# Shaping a minibinder for a bacterial CTP pyrophosphohydrolase

Target, a bacterial CTP pyrophosphohydrolase: MSDIWYMVNVEAAIYKADKWLIIQRGLNEDHAPGMLSLVGGKVENAGIDQNILEKTLVREVREEVLLEIQNLNYLESKSFKTDDGKLVVDIVLTCEHKSGTATPVSKNEVEAVVWMTADEIIACDQVPGYLKETIKRADKIRLSL

Starting binder, 63 residues: RVSVERFRAFLALLGSQDDPETRQSLEDLLTRVIESDDPVYRQYKPAAADMLARLLRRARRAR

The two are predicted to dock like this:
Amino acid sequence: MSDIWYMVNVEAAIYKADKWLIIQRGLNEDHAPGMLSLVGGKVENAGIDQNILEKTLVREVREEVLLEIQNLNYLESKSFKTDDGKLVVDIVLTCEHKSGTATPVSKNEVEAVVWMTADEIIACDQVPGYLKETIKRADKIRLSL
Amino acid sequence: RVSVERFRAFLALLGSQDDPETRQSLEDLLTRVIESDDPVYRQYKPAAADMLARLLRRARRAR
């Protein structure tokens, strides 16, 4: 069997009190334009480094929505194939809001932000089913803290 | 592409939230859609204008 290579994507399930940060992806985005999602990005470091998932999320959250986060913990991982055939491992971490006001930085990446409770997310027809399941798990963990 | 109907539903979702960050994000989105010359926004302008008018009516009543 030939070598199989995965792109690693990481996403932040950010909570502040009982609400989770949901973004609308940019309407001009090539992938999933205008869809509701978590903040995230690709792991892009070419060198040897530690805590690369956490470092990537801190950077992406800062760059995309101007937030500082803390208490990053592994929640789940999923694999999938993009429409153009790339293999992806997507890793979700739960994160606590530390400081800052959620603010879209580039309309090409984030069109809007919204803070929603888990119940609001689950009830929202516009939220993809996989994101609803992710938030159910995340909120269960948040409540056990 | 997000349909105009789904875009209106999203604006309503943002407008239903009570936190200042979400409200600011809604105001910024409406302003951007209404004022931008980017063709991607053209179909959404009437929905954005309707929502802005709704928000202005709410602000007058709150005074």

The site centres on the target's strand from E111 to M116, together with Q24, L36 and nearby loops that include L27 and A102. The binder meets it with three helices and their adjoining loops. All structures and binding effects here are computed, not measured. Each variant is built from the current lead, the best design so far, and compared with it.

## The two ends of the interface

What happens when the binder takes V2I, F10Q and D38E together?

Result: The trio is predicted to strengthen binding and becomes the current lead. Near the N-terminus, I2 keeps valine's contact with target G34 and adds L27. In helix 1, Q10 gives up phenylalanine's packing against target L36 and A112 but hydrogen-bonds to Q24 and the G34 backbone. Loop residue E38 loses aspartate's hydrogen bond to target N28. No swap can be credited alone.

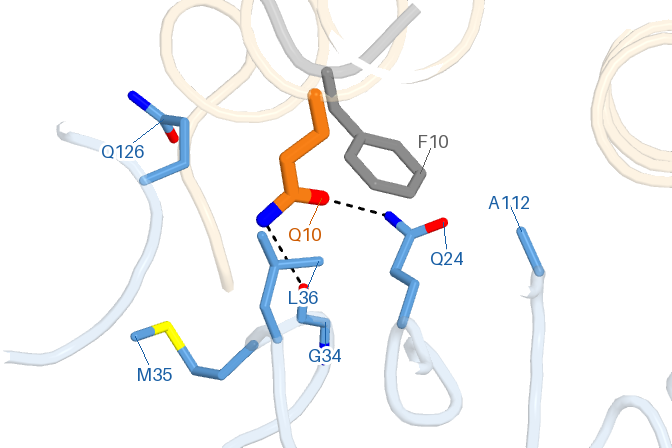
F10Q near target Q24, G34 and Q126, with the old side chain gray, the new one orange and target residues blue. Throughout, dashed lines are the polar contacts of just the one model drawn; a bond that most other predictions lack is treated as absent in the text.

How does V40F, in helix 3, fare?

Result: It brings a large predicted loss. Phenylalanine touches the same target residues as valine, L27 and N28, so the contacts do not explain the drop.

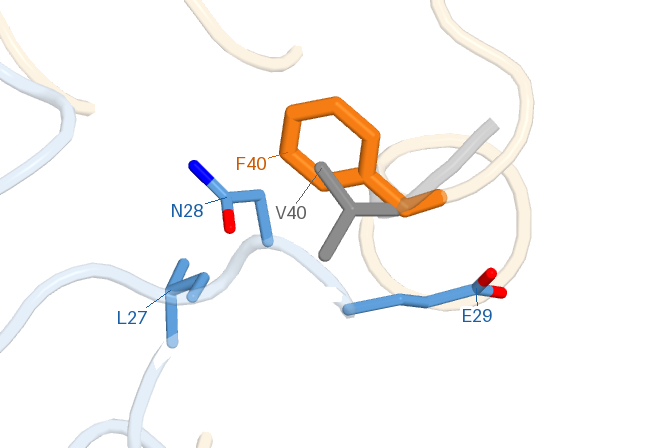
V40F beside target L27 and N28.

## Along the central strand and its flanks

What follows from T22I, in helix 2?

Result: Predicted binding weakens sharply, and the binder has no reliable placement. T22 rests against target V114 and hydrogen-bonds to the W115 backbone. Isoleucine lacks the hydroxyl that probably makes this bond.

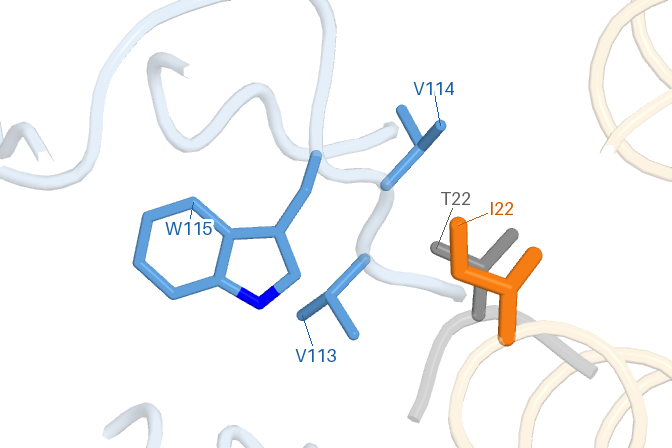
T22I overlaid on the earlier pose, by target V114 and W115.

What does L14G do in helix 1?

Result: The predicted loss is large, and the binding arrangement becomes uncertain. Leucine only grazes target A112 and V114, but glycine may both leave a hydrophobic gap and loosen the helix.

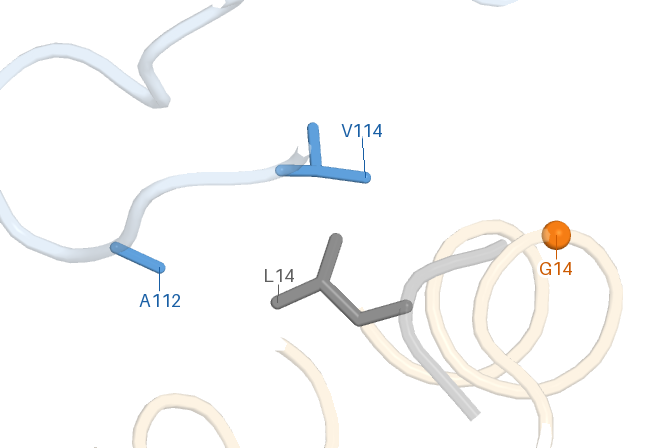
L14G overlaid on the earlier pose, by target A112 and V114.

And Y44H, in helix 3?

Result: This swap is predicted to weaken binding greatly, leaving no dependable model of the complex. Tyrosine lies against target L27, and the smaller, more polar histidine may cover that leucine less well.

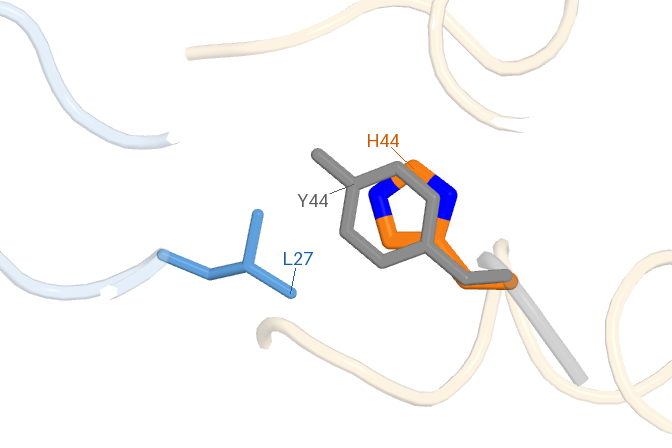
Y44H overlaid on the earlier pose, by target L27.

How do A9V, L13R and L14S behave together in helix 1?

Result: They give a large predicted loss, with the binder's position unresolved. In the lead, A9 meets target Q126, L13 meets M116 and C124, and L14 brushes A112 and V114. Polar replacements for both leucines plausibly spoil a hydrophobic patch, though the effects cannot be separated.

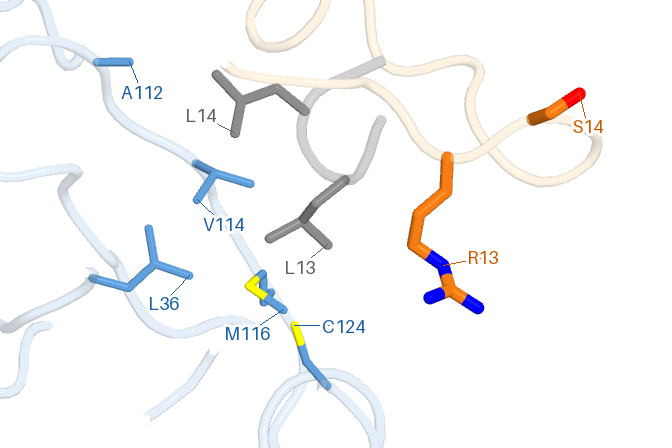
L13R and L14S overlaid on the earlier pose, near target V114, M116 and C124.

What comes of R6E, a charge reversal in helix 1?

Result: Predicted binding falls steeply, and no trustworthy pose emerges. Arginine lies along target M35. Glutamate's shorter chain may reach it poorly, although the change in charge could also matter.

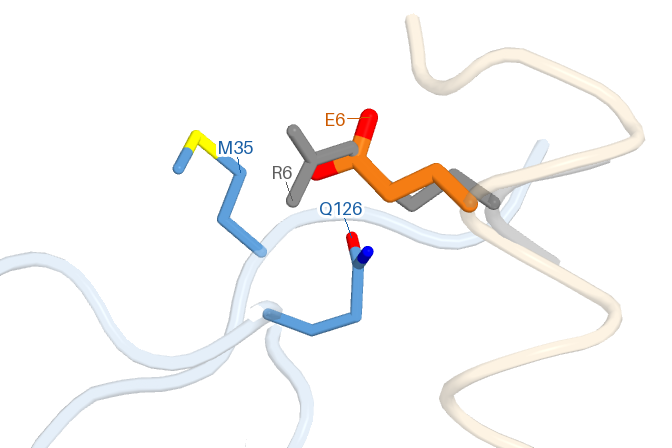
R6E near target M35 and Q126.

What is the effect of S25D, in helix 2?

Result: Binding is predicted to weaken severely, and the complex cannot be modelled with confidence. Serine hydrogen-bonds to the target's V113 backbone. Aspartate is larger, charged and normally unable to donate a hydrogen bond, so it probably fits badly so close to the strand.

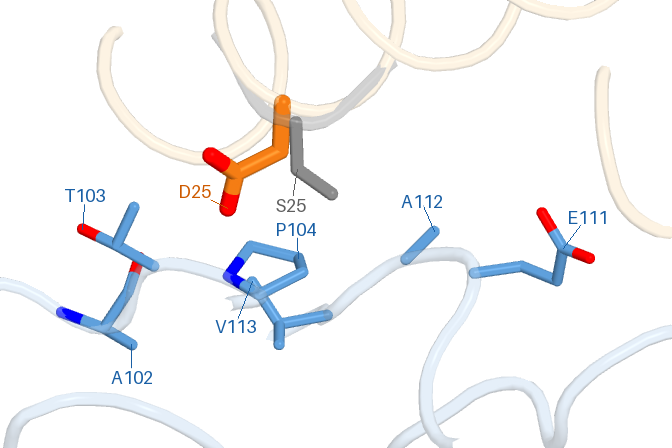
S25D overlaid on the earlier pose, near target P104, A112 and V113.

## The N-terminus

How does R1M change things?

Result: It yields a predicted gain and joins the current lead. Both arginine and methionine make only glancing contact with target L27 and P33, so the contacts offer no clear reason.

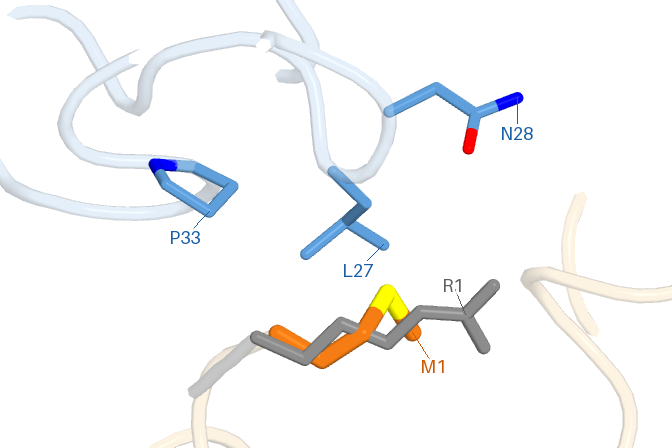
R1M near target L27 and P33.

## Helix 2

What does T22V do?

Result: The predicted loss is large. Valine keeps the contact with target V114 but loses the hydrogen bond to the W115 backbone, and binder D19 and E21 no longer pack against W115. Since valine is nearly threonine's shape, this and T22I suggest that the hydroxyl is what counts.

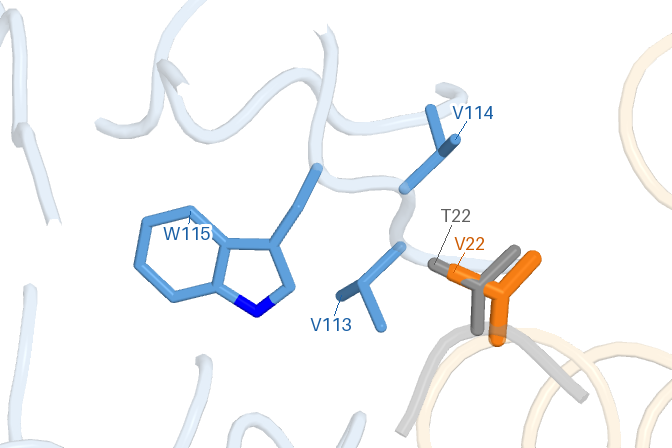
T22V beside target V114 and W115.

How does L29F fare?

Result: It is predicted to weaken binding. Leucine skims target Q24, E111 and A112, whereas phenylalanine presses against all three and L27. Despite some new contacts elsewhere, binder Q10 loses its hydrogen bond to target Q24, and binder T22 its bond to W115. The ring may gain packing by shifting the binder off these polar anchors.

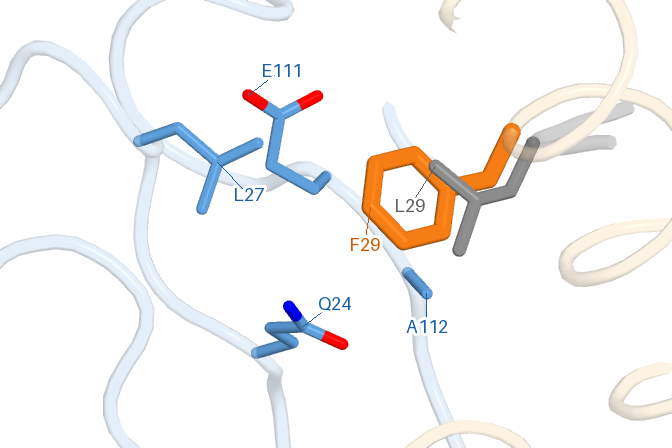
L29F among target Q24, L27, E111 and A112.

What about E21W and T22F, combined with Y41I in helix 3?

Result: A large predicted loss follows, without a convincing bound structure. In the lead, E21 forms a salt bridge with target K16 and hydrogen-bonds to A102 and W115, T22 bonds to the W115 backbone, and Y41 bonds to E111. The replacements cannot reproduce this network, but their individual costs are unclear.

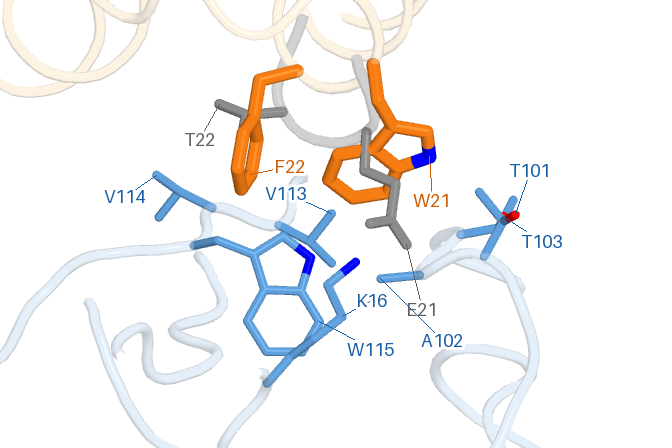
E21W and T22F overlaid on the earlier pose, near target K16, A102 and W115.

## Helices 1 and 3

What happens with F7M, in helix 1?

Result: Predicted binding drops heavily, and the binder's placement is in doubt. F7 has only marginal contact with target Q24 and L27, too little to explain this. Its ring may support the binder's own fold.

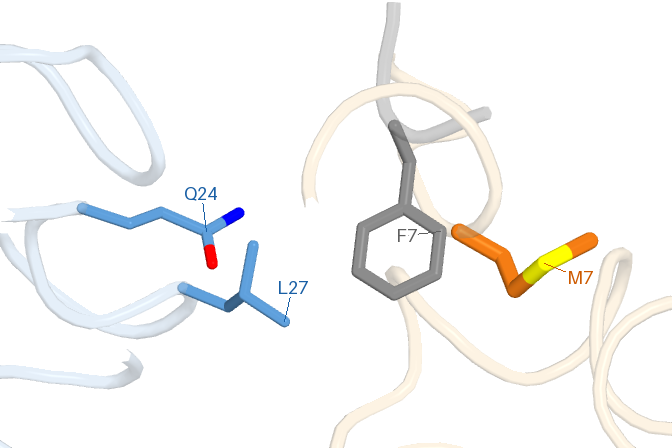
F7M overlaid on the earlier pose, by target Q24 and L27.

How does Y44L compare with the lead?

Result: It gives a predicted loss. Leucine scarcely reaches target L27, which tyrosine covers. Binder R6 also loses contact with target M35, and binder Y41 its packing against E111. Taken with Y44H, this suggests that tyrosine's reach matters.

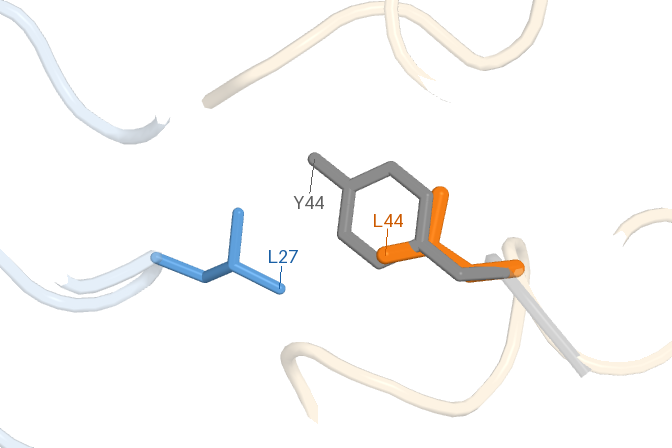
Y44L beside target L27.

What do R6E, Q10I and V40A do together?

Result: The combination is predicted to weaken binding. E6 loses arginine's contact with target M35 and its hydrogen bond to Q126. I10 still touches target L36 and Q126 but lacks glutamine's bonds to Q24 and G34, while A40 keeps N28 and loses L27. Binder T22 also loses its bond to target W115. The setback is milder than for R6E alone on an earlier lead, for reasons the contacts leave open.

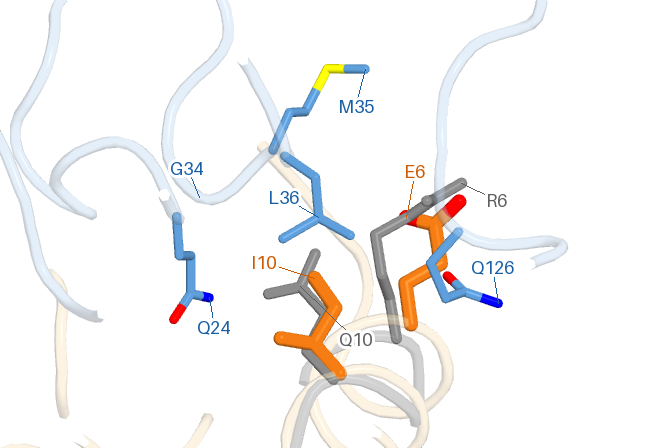
Q10I and R6E near target Q24, G34, M35 and Q126.

What does L14F bring?

Result: It is predicted to strengthen binding and is carried into the current lead. Leucine contacts target V114, while phenylalanine spans Q24, L36, A112 and V114. The ring appears to fill a largely hydrophobic space, consistent with the poor showing of the variants carrying glycine or serine here.

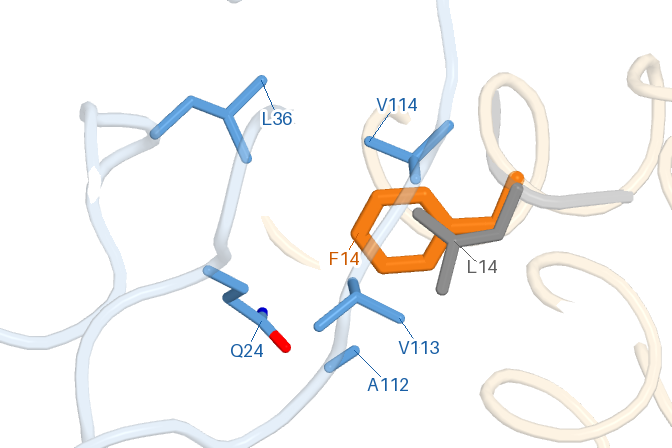
L14F among target Q24, L36, A112 and V114.

## Either side of the central strand

How does E21I, in helix 2, fare?

Result: It causes a large predicted loss. Isoleucine still touches target T101 and W115, but the salt bridge to K16 and the hydrogen bonds to W115 and the A102 backbone disappear. Packing alone seems a poor substitute for the carboxylate.

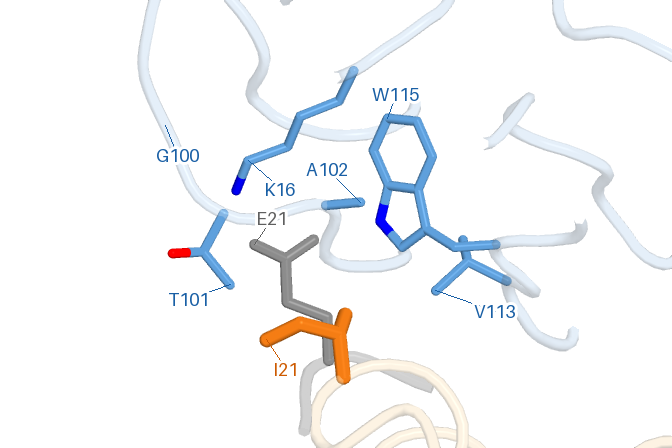
E21I near target K16, T101, A102 and W115.

What follows from Q10A and L13E in helix 1, plus Q43R in helix 3?

Result: Binding is predicted to weaken markedly, and no reliable pose remains. Alanine cannot make Q10's hydrogen bonds to target Q24 and G34, and glutamate brings charge to where L13 meets target M116 and C124. Binder Q43 has no lasting target contact. The helix 1 swaps are the likelier causes, but neither is isolated.

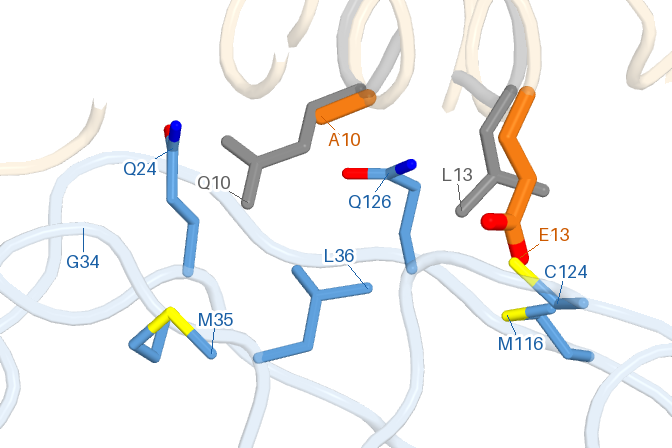
Q10A and L13E overlaid on the earlier pose, near target Q24, G34, M116 and C124.

## What this target wants from a binder

The best design carries R1M, V2I, F10Q, L14F and D38E. It is predicted to bind far more strongly than the start, with a confidently modelled interface.

Final binder: MISVERFRAQLALFGSQDDPETRQSLEDLLTRVIESDEPVYRQYKPAAADMLARLLRRARRAR

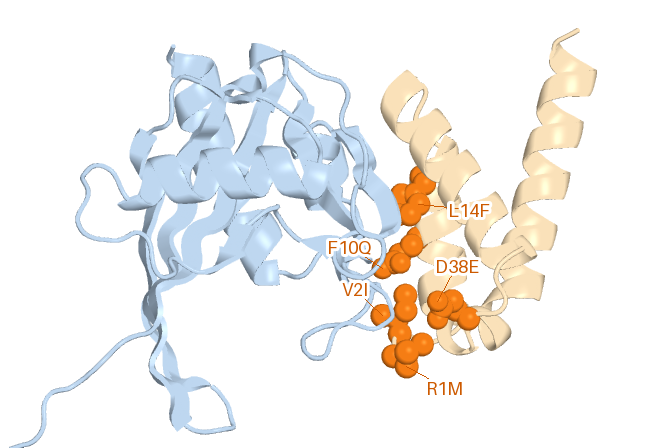
The final complex, with the target pale blue, the binder pale orange and side chains that differ from the start as orange spheres.

The predictions favor precise polar anchors on helix 2: glutamate at binder position 21 for target K16, A102 and W115, and small hydroxyl side chains, T22 and S25, for the strand's backbone. Binder R32 and Y41 also bond to target E111, though neither is tested alone.

On helix 1, they favor an aromatic ring at position 14 over target L36, A112 and V114, and keeping R6 and F7. Hydrophobic L13 and hydrogen-bonding Q10 also look suitable, on evidence from combined swaps. Around target L27, the preferred binder residues are M1, a compact V40 and a long aromatic Y44.

The predictions disfavor hydrophobic replacements at binder positions 21 and 22, acidic residues at 6 and 25, glycine at 14, and bulky rings at 29 and 40. Added packing appears most useful where it leaves the hydrogen bonds intact.